# Minibinder design against a bacterial cupin

The target is a bacterial Cupin 2 conserved barrel domain-containing protein.

Target sequence: MSAHMSVFAPRTYKKGHRHGPGRAILIPKGEGYSLMWKEGEEKVVVRWQEGSMFVPPNRWFHQHFNVGAEPARYLAIHPPIQLNGYTEKVVNKNDQVEYVDEDPSIRAMFESELGQRGLKTLMPDEVYTDPDFAWR

Starting binder: QLEKYIDQLFDKSKDFLKDPEISKDEKSALMNVLDKLLGGASEDEMHDALKDFLSKIMSSGKAGKYMDMIMLLIYVLQIVGLNKPINVNVNRR

Predicted complex (target, then binder):
Amino acid sequence: MSAHMSVFAPRTYKKGHRHGPGRAILIPKGEGYSLMWKEGEEKVVVRWQEGSMFVPPNRWFHQHFNVGAEPARYLAIHPPIQLNGYTEKVVNKNDQVEYVDEDPSIRAMFESELGQRGLKTLMPDEVYTDPDFAWR
Amino acid sequence: QLEKYIDQLFDKSKDFLKDPEISKDEKSALMNVLDKLLGGASEDEMHDALKDFLSKIMSSGKAGKYMDMIMLLIYVLQIVGLNKPINVNVNRR
């Protein structure tokens, strides 16, 4: 088993991606939601908060959204490499959705969720216009 | 490869089932998941059993000790056909 802790900046969201089975995510701090979907199908909304655990299905896309005013933390747990050939890097570009290529409803929902909380997005404008955008 | 992973899962489960700090409810919940796995149960049955087990072990604070077993369990269930999101929110009162 391998584990990876990430700090999740407030009022931002990460790119969507998919991978093989056996990953779980725990939320030690924060609140938000994730979208999970099979390619070509309706997106399932999974809401999370401090103390939540969630498991994306095998090879479903999933995407995580921090709608809080404060940073969130999430802990990704995945099987050891010898169990399923785990890699931390996207090998196939079809397994990651770039911000410029995502369904426009994804941004629209995020901004709506923030607006309901009296917050504005902290996503840089360039994420939606630069196909090579990468977080620093 | 699946048969090898199921054997590893049962080996790891023995330590869990023998642990006096693990409650009868938690042990029963794990046994129920293993029964569904072995019996070729439906996706919904596997999902409900796994969610129940995860809820119990997260609430008791023992998940860290058995995280390797838990992750192998999730992996095996997803390989055999579990294809639904799982979301567990622990009440902390």

All structures here, and all gains, losses and ties, come from computation rather than measurement.

## Helix 4 and the approach to the strand

Predicted binding, given P85L/N87T, stays about level with the starting design, which serves as the reference. Leucine keeps the proline's packing on target M36 and P57 but loses W60. Threonine on the binder's strand still touches target V46 but gives up the hydrogen bond to the R47 backbone. These losses do not explain the tie, and neither substitution is kept.

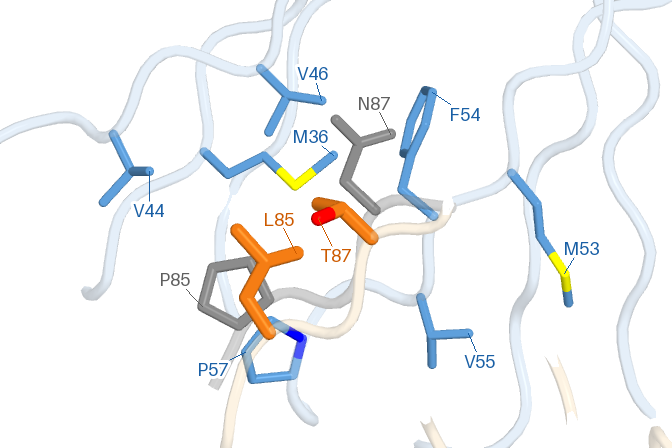
P85L/N87T near target M36, V46 and P57, with old side chains gray, new ones orange and target residues blue. The close-ups each come from a single predicted structure, whose polar contacts are dashed; the text goes by what most predictions agree on, which may be fewer bonds.

Assuming the binder acquires L54V/Y75R/R92F, the modelled complex is far less stable, with no reliable placement of the binder. In the reference, L54 on helix 3 rests on target M53, Y75 on helix 4 lies against target P21 and G22, and R92 only grazes target E50. A charge at 75 may suit that nonpolar surface poorly.

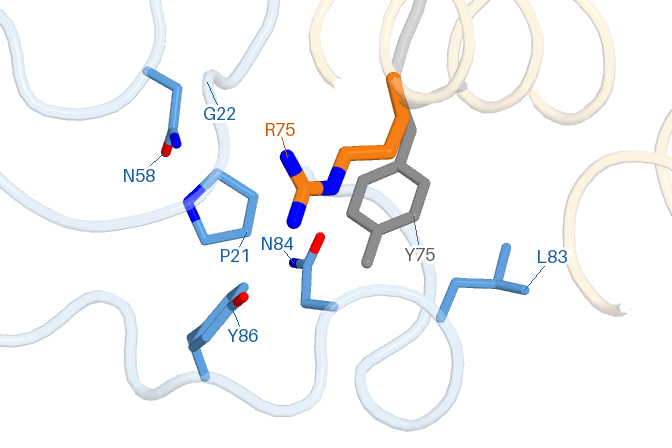
Y75R near target P21, G22, L83 and N84.

Introducing L54F/Y75W/K84Y sharply lowers predicted affinity, and again no dependable pose emerges. Larger rings may crowd positions 54 and 75, while K84 has only a marginal contact with target P57 to lose.

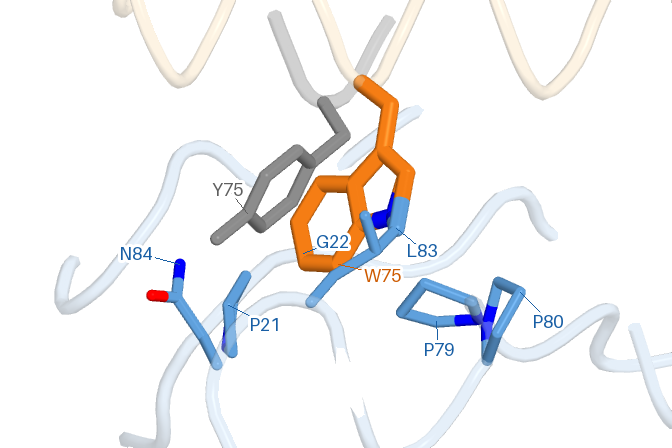
Y75W near target P21, G22, P79 and L83.

In this binder, I74A/P85E is predicted to impair binding severely, leaving the pose uncertain. Alanine probably cannot replace I74's packing on target V55, and glutamate would bring a charge to the nonpolar patch of target M36, P57 and W60.

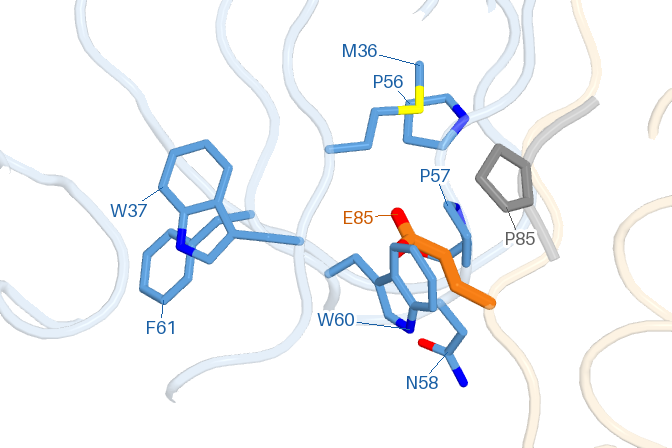
P85E overlaid on the earlier design's pose, near target M36, P57 and W60.

Expected binding, given Y5F/P85F, drops steeply, and the binder finds no convincing position. Phenylalanine on helix 1 lacks the hydroxyl that bonds to the target's L83 backbone. That bond also disappears in the P85L/N87T variant without evident cost, so bulk at 85 is the likelier problem.

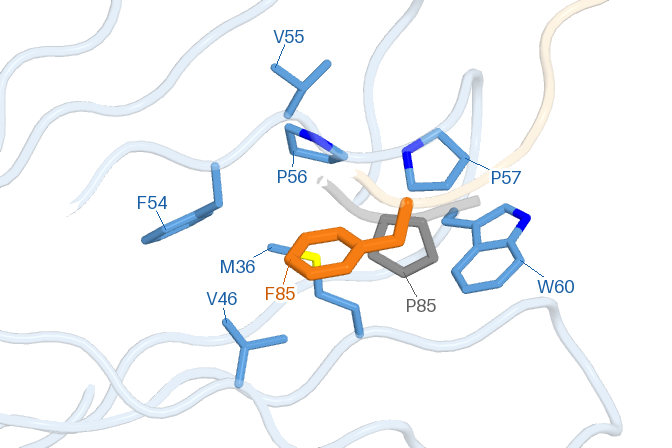
P85F near target M36, P57 and W60.

With Y75L/I79W/N83F, the complex is computed to be much less stable. Leucine still packs on target P21, G22 and L83 but loses the tyrosine's hydrogen bond. Tryptophan loses I79's contact with target P21, and phenylalanine trades N83's hydrogen bond and packing on target W60 for a glancing touch. The starting design remains the reference.

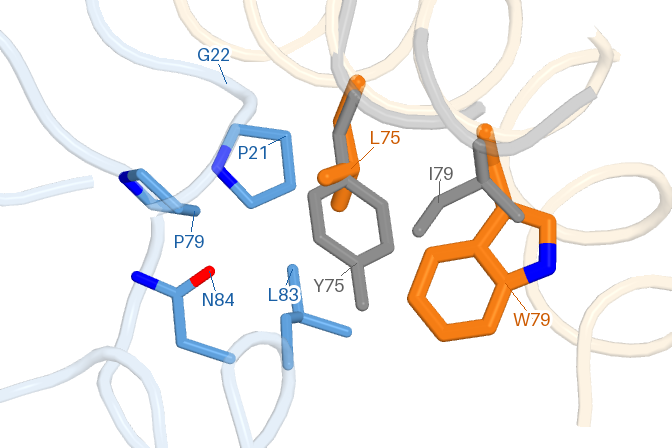
Y75L/I79W near target P21, G22 and L83.

Introducing N83D/K84Y increases predicted affinity. Aspartate preserves the hydrogen bond and packing on target W60, and its negative charge adds a salt bridge to target K38. Tyrosine packs on target V44 and W60, where lysine offered little, and binder P85 now reaches V44 too. Either substitution could contribute, and both enter the reference.

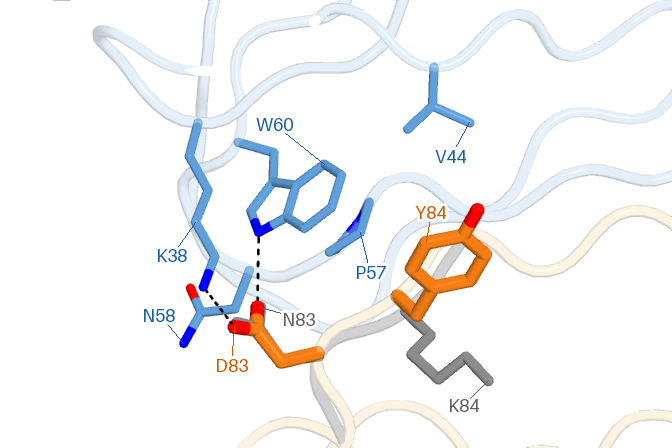
N83D/K84Y near target K38, V44 and W60.

When introduced into this reference, M67S/M71A/Y75M improves modelled binding. The two original methionines on helix 4 pack on target M1 and I77, with M71 also covering R23 and A24. Now serine hydrogen-bonds to target S2 while still touching I77, and alanine meets target H78. The flexible M75 keeps target P21 and reaches P79 and Y86.

Binder I74 also gains target G22, and binder V90 forms a backbone hydrogen bond with target G51. Smaller side chains may let the helix settle and the strand pair further, though no single substitution can be credited. This variant becomes the reference.

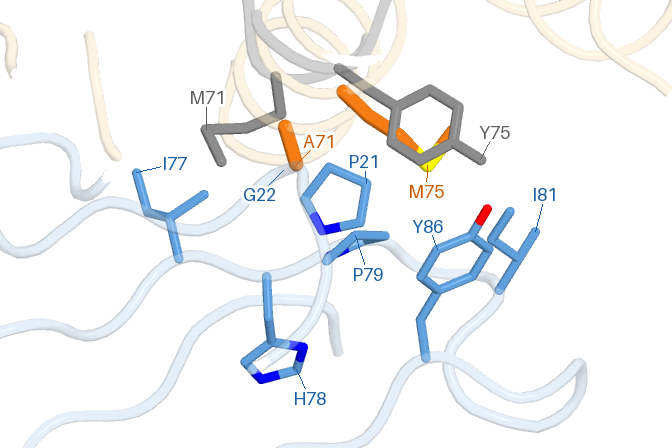
M71A/Y75M near target P21, I77, H78 and P79.

## The strand and neighboring helix positions

Predicted binding, given D68G/V88I, drops. Glycine on helix 4 contacts target S2 through a backbone hydrogen bond in place of the aspartate's bond. Isoleucine keeps the strand's backbone pairing with target M53 and adds packing there, while binder P85 loses target V44. The contacts offer no clear cause for the decline, and the pair is not kept.

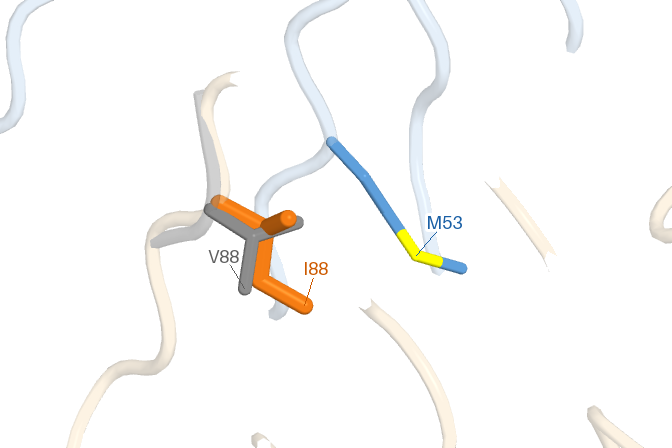
V88I beside target M53.

Assuming the binder acquires H47Y/D68G/V88I, the modelled complex is about as stable as the reference. Position 47 on helix 3 makes no lasting contact either way, G68 only brushes target S2, and I88 again packs on target M53. Nothing at position 47 explains why this variant fares better than the pair alone.

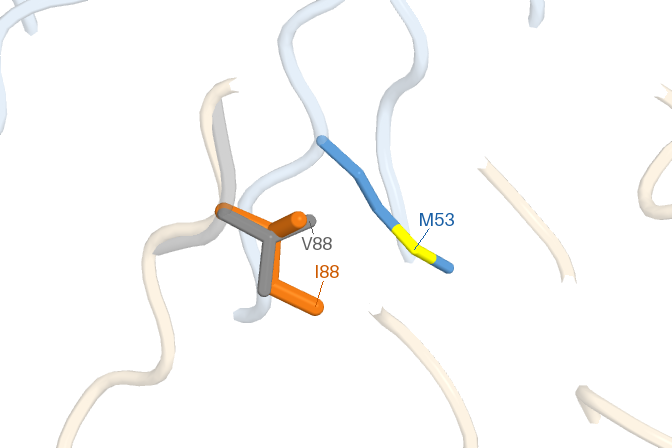
V88I next to target M53.

Introducing K12M/L77A/Y84R leaves predicted affinity essentially unchanged. Positions 12 and 77 stay clear of the target. Arginine gives up the tyrosine's packing on target W60, while binder Q78 gains target N58. The ring at 84 thus appears dispensable, but the reference stands.

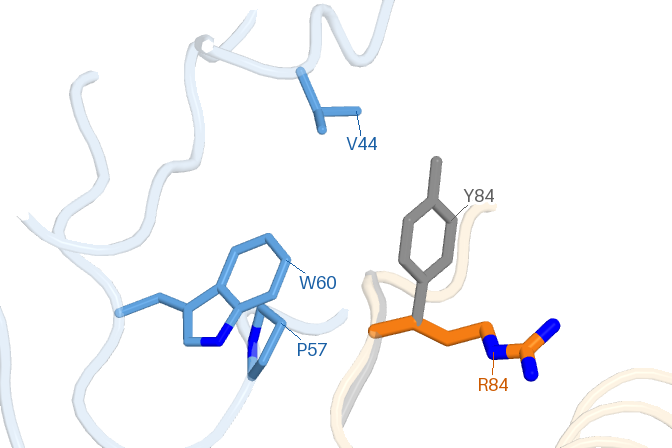
Y84R near target V44, P57 and W60.

## Core helices and the flanking loops

In this binder, L72Y/M75V/Q78M is predicted to impair binding greatly, with no trustworthy pose. L72 has no steady contact to lose, but valine is shorter than M75 and less suited to a helix. Methionine also cannot reproduce Q78's hydrogen bonds to the backbone of target G22 and P56, a plausible source of the damage.

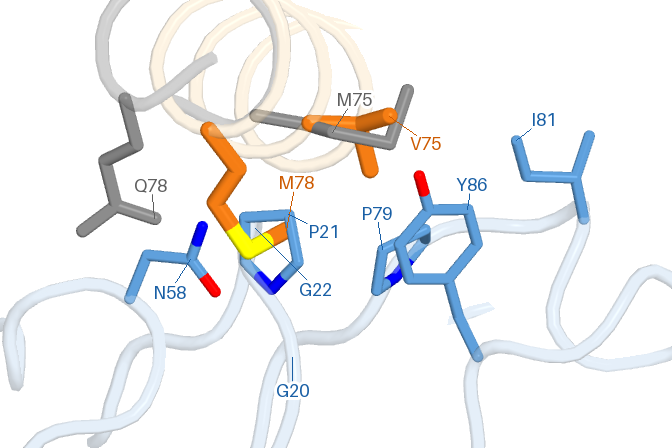
Q78M/M75V overlaid on the earlier design's pose, near target P21, G22 and P79.

Computed binding, given L54M/I70V/I74L, falls a long way. M54 still packs on target M53, L74 still packs on target G22 and V55, and shortening I70 removes only a faint touch on M53. The contacts do not account for so large a loss, although exact side-chain shape may matter here.

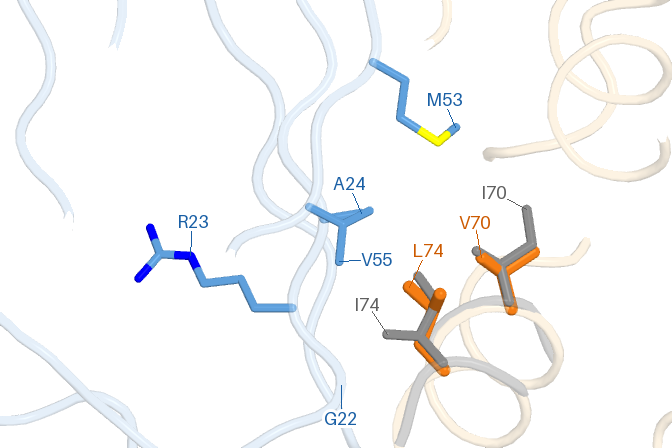
I74L/I70V near target G22, M53 and V55.

With L54R/D83N/R93L, the complex is expected to be far less stable, and its arrangement is unresolved. Arginine puts a charge against target M53, asparagine forfeits the salt bridge to target K38, and R93 has no regular partner. Since the starting design docks with N83, suspicion falls more on L54R.

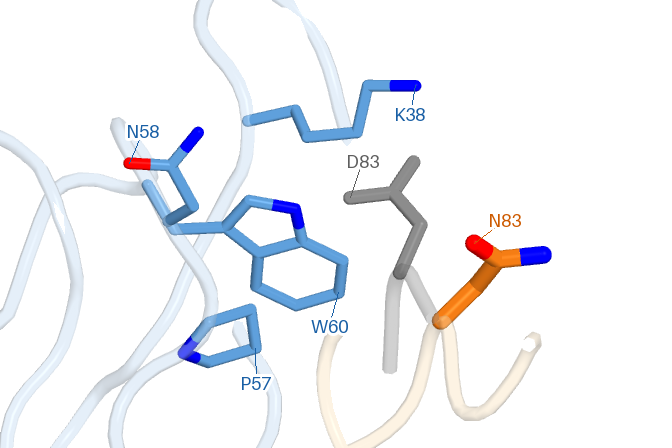
D83N near target K38 and W60.

Introducing Y84R/N87L/R92I raises predicted affinity. Arginine again only skims target P57 and W60. Leucine loses the hydrogen bond to the target's R47 backbone but offers a nonpolar partner to V46. Isoleucine packs on target E50 and G51, where R92 has no stable contact. Because Y84R appeared earlier in a neutral variant, the gain probably comes from 87, 92 or both. All three substitutions join the reference.

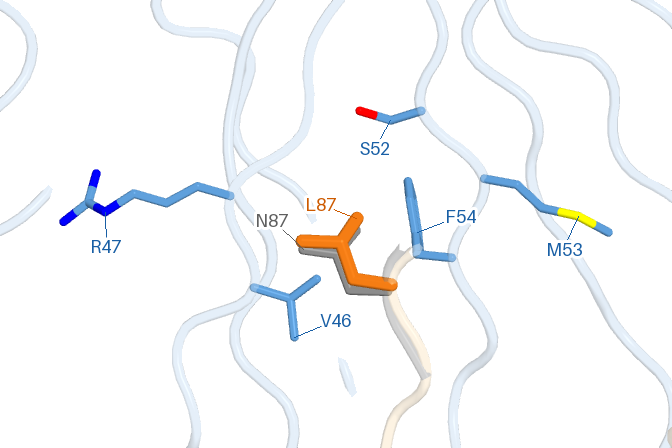
N87L near target V46, R47 and F54.

## The interface rim and outlying positions

When introduced into this reference, G64Y/L73A has little effect on modelled binding. Tyrosine on helix 4 reaches target A3 and L75, which glycine does not, and position 73 remains away from the target. The added packing brings no evident benefit and is not carried forward.

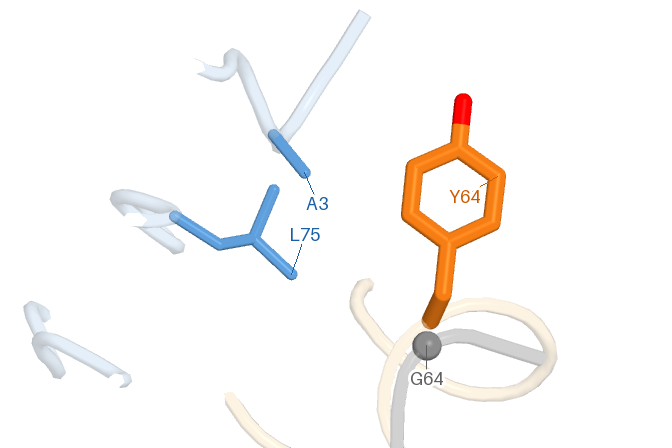
G64Y near target A3 and L75.

Predicted binding, given K12M/K18N, stays about level. Both positions lie on helix 1 and lack steady target contacts before and after, which fits the neutral result.

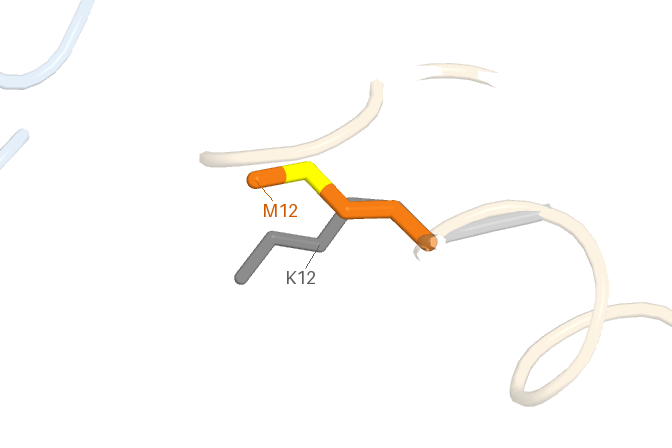
K12M, with no target residue close enough to be drawn.

Assuming the binder acquires K62A/D68G/V88I, the computed complex is about as stable as before. Position 62 does not engage the target, and 68 is marginal as either residue. I88 keeps the backbone bond to target M53, as expected of a contact that needs no side chain.

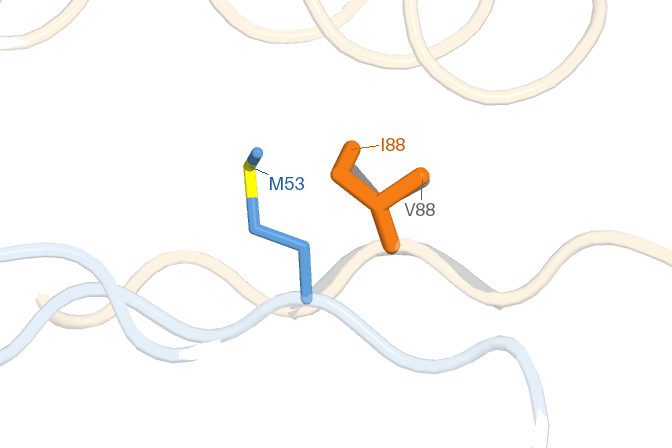
V88I alongside target M53.

Introducing K12M/G64Y leaves predicted affinity much the same. M12 stays out of contact, and Y64 again packs on target A3 and L75 without apparent gain. The reference is retained.

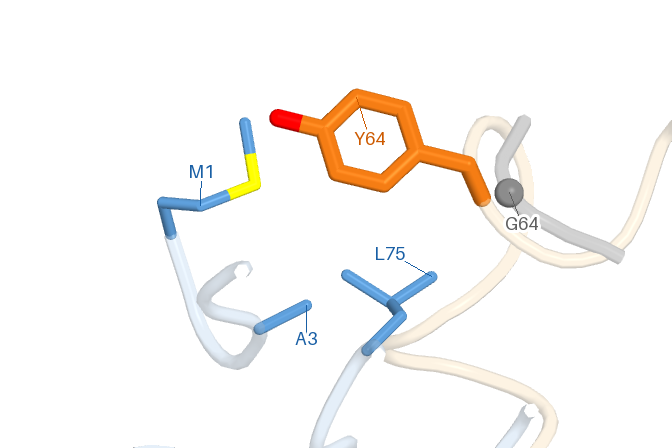
G64Y near target M1, A3 and L75.

## The whole interface

The best design carries M67S/M71A/Y75M/N83D/K84R/N87L/R92I. It is predicted to bind far better than the starting design, with a confidently modelled interface.

Final binder: QLEKYIDQLFDKSKDFLKDPEISKDEKSALMNVLDKLLGGASEDEMHDALKDFLSKIMSSGKAGKYSDMIALLIMVLQIVGLDRPILVNVNIR

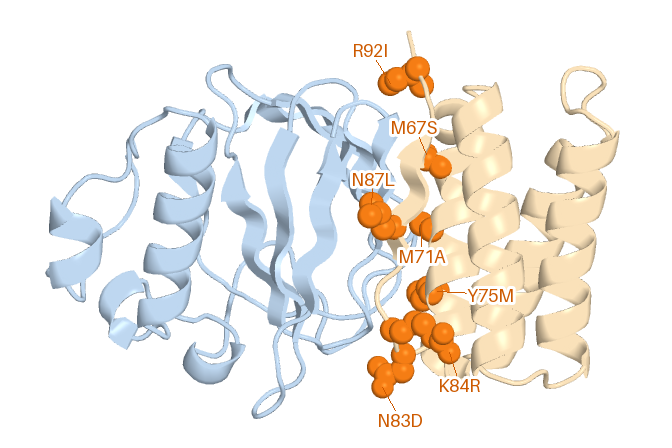
The final complex, with the target pale blue, the binder pale orange and side chains that differ from the start as orange spheres.

The predictions favor a binder strand whose I86, V88 and V90 pair by backbone with target V55, M53 and G51, while N89 hydrogen-bonds to target S52. Nonpolar L87 and I92 add packing on target V46 and E50–G51. In the preceding loop, they favor an acid at 83 facing target K38 and W60, and a compact proline at 85 against target M36, V44, P57 and W60. Position 84 accepts tyrosine or arginine.

On helix 4, the favored combination is small side chains at 67 and 71 against target I77 and H78, isoleucine at 74 on target V55, methionine at 75 on target P21 and P79, and glutamine at 78 bonding to the target backbone. Binder L54 and M58 supply nonpolar cover for target M53, and Y5 rests on target L83.

The substitutions to avoid are inferred from variants with several changes. They include charges or large rings at 75 and 85, and loss of the polar side chains at 78 and 83. Every variant altering L54 or I74 is predicted to bind far worse, even when the replacement is conservative. Extra packing at 64 or 88, and changes away from the interface, bring no predicted gain.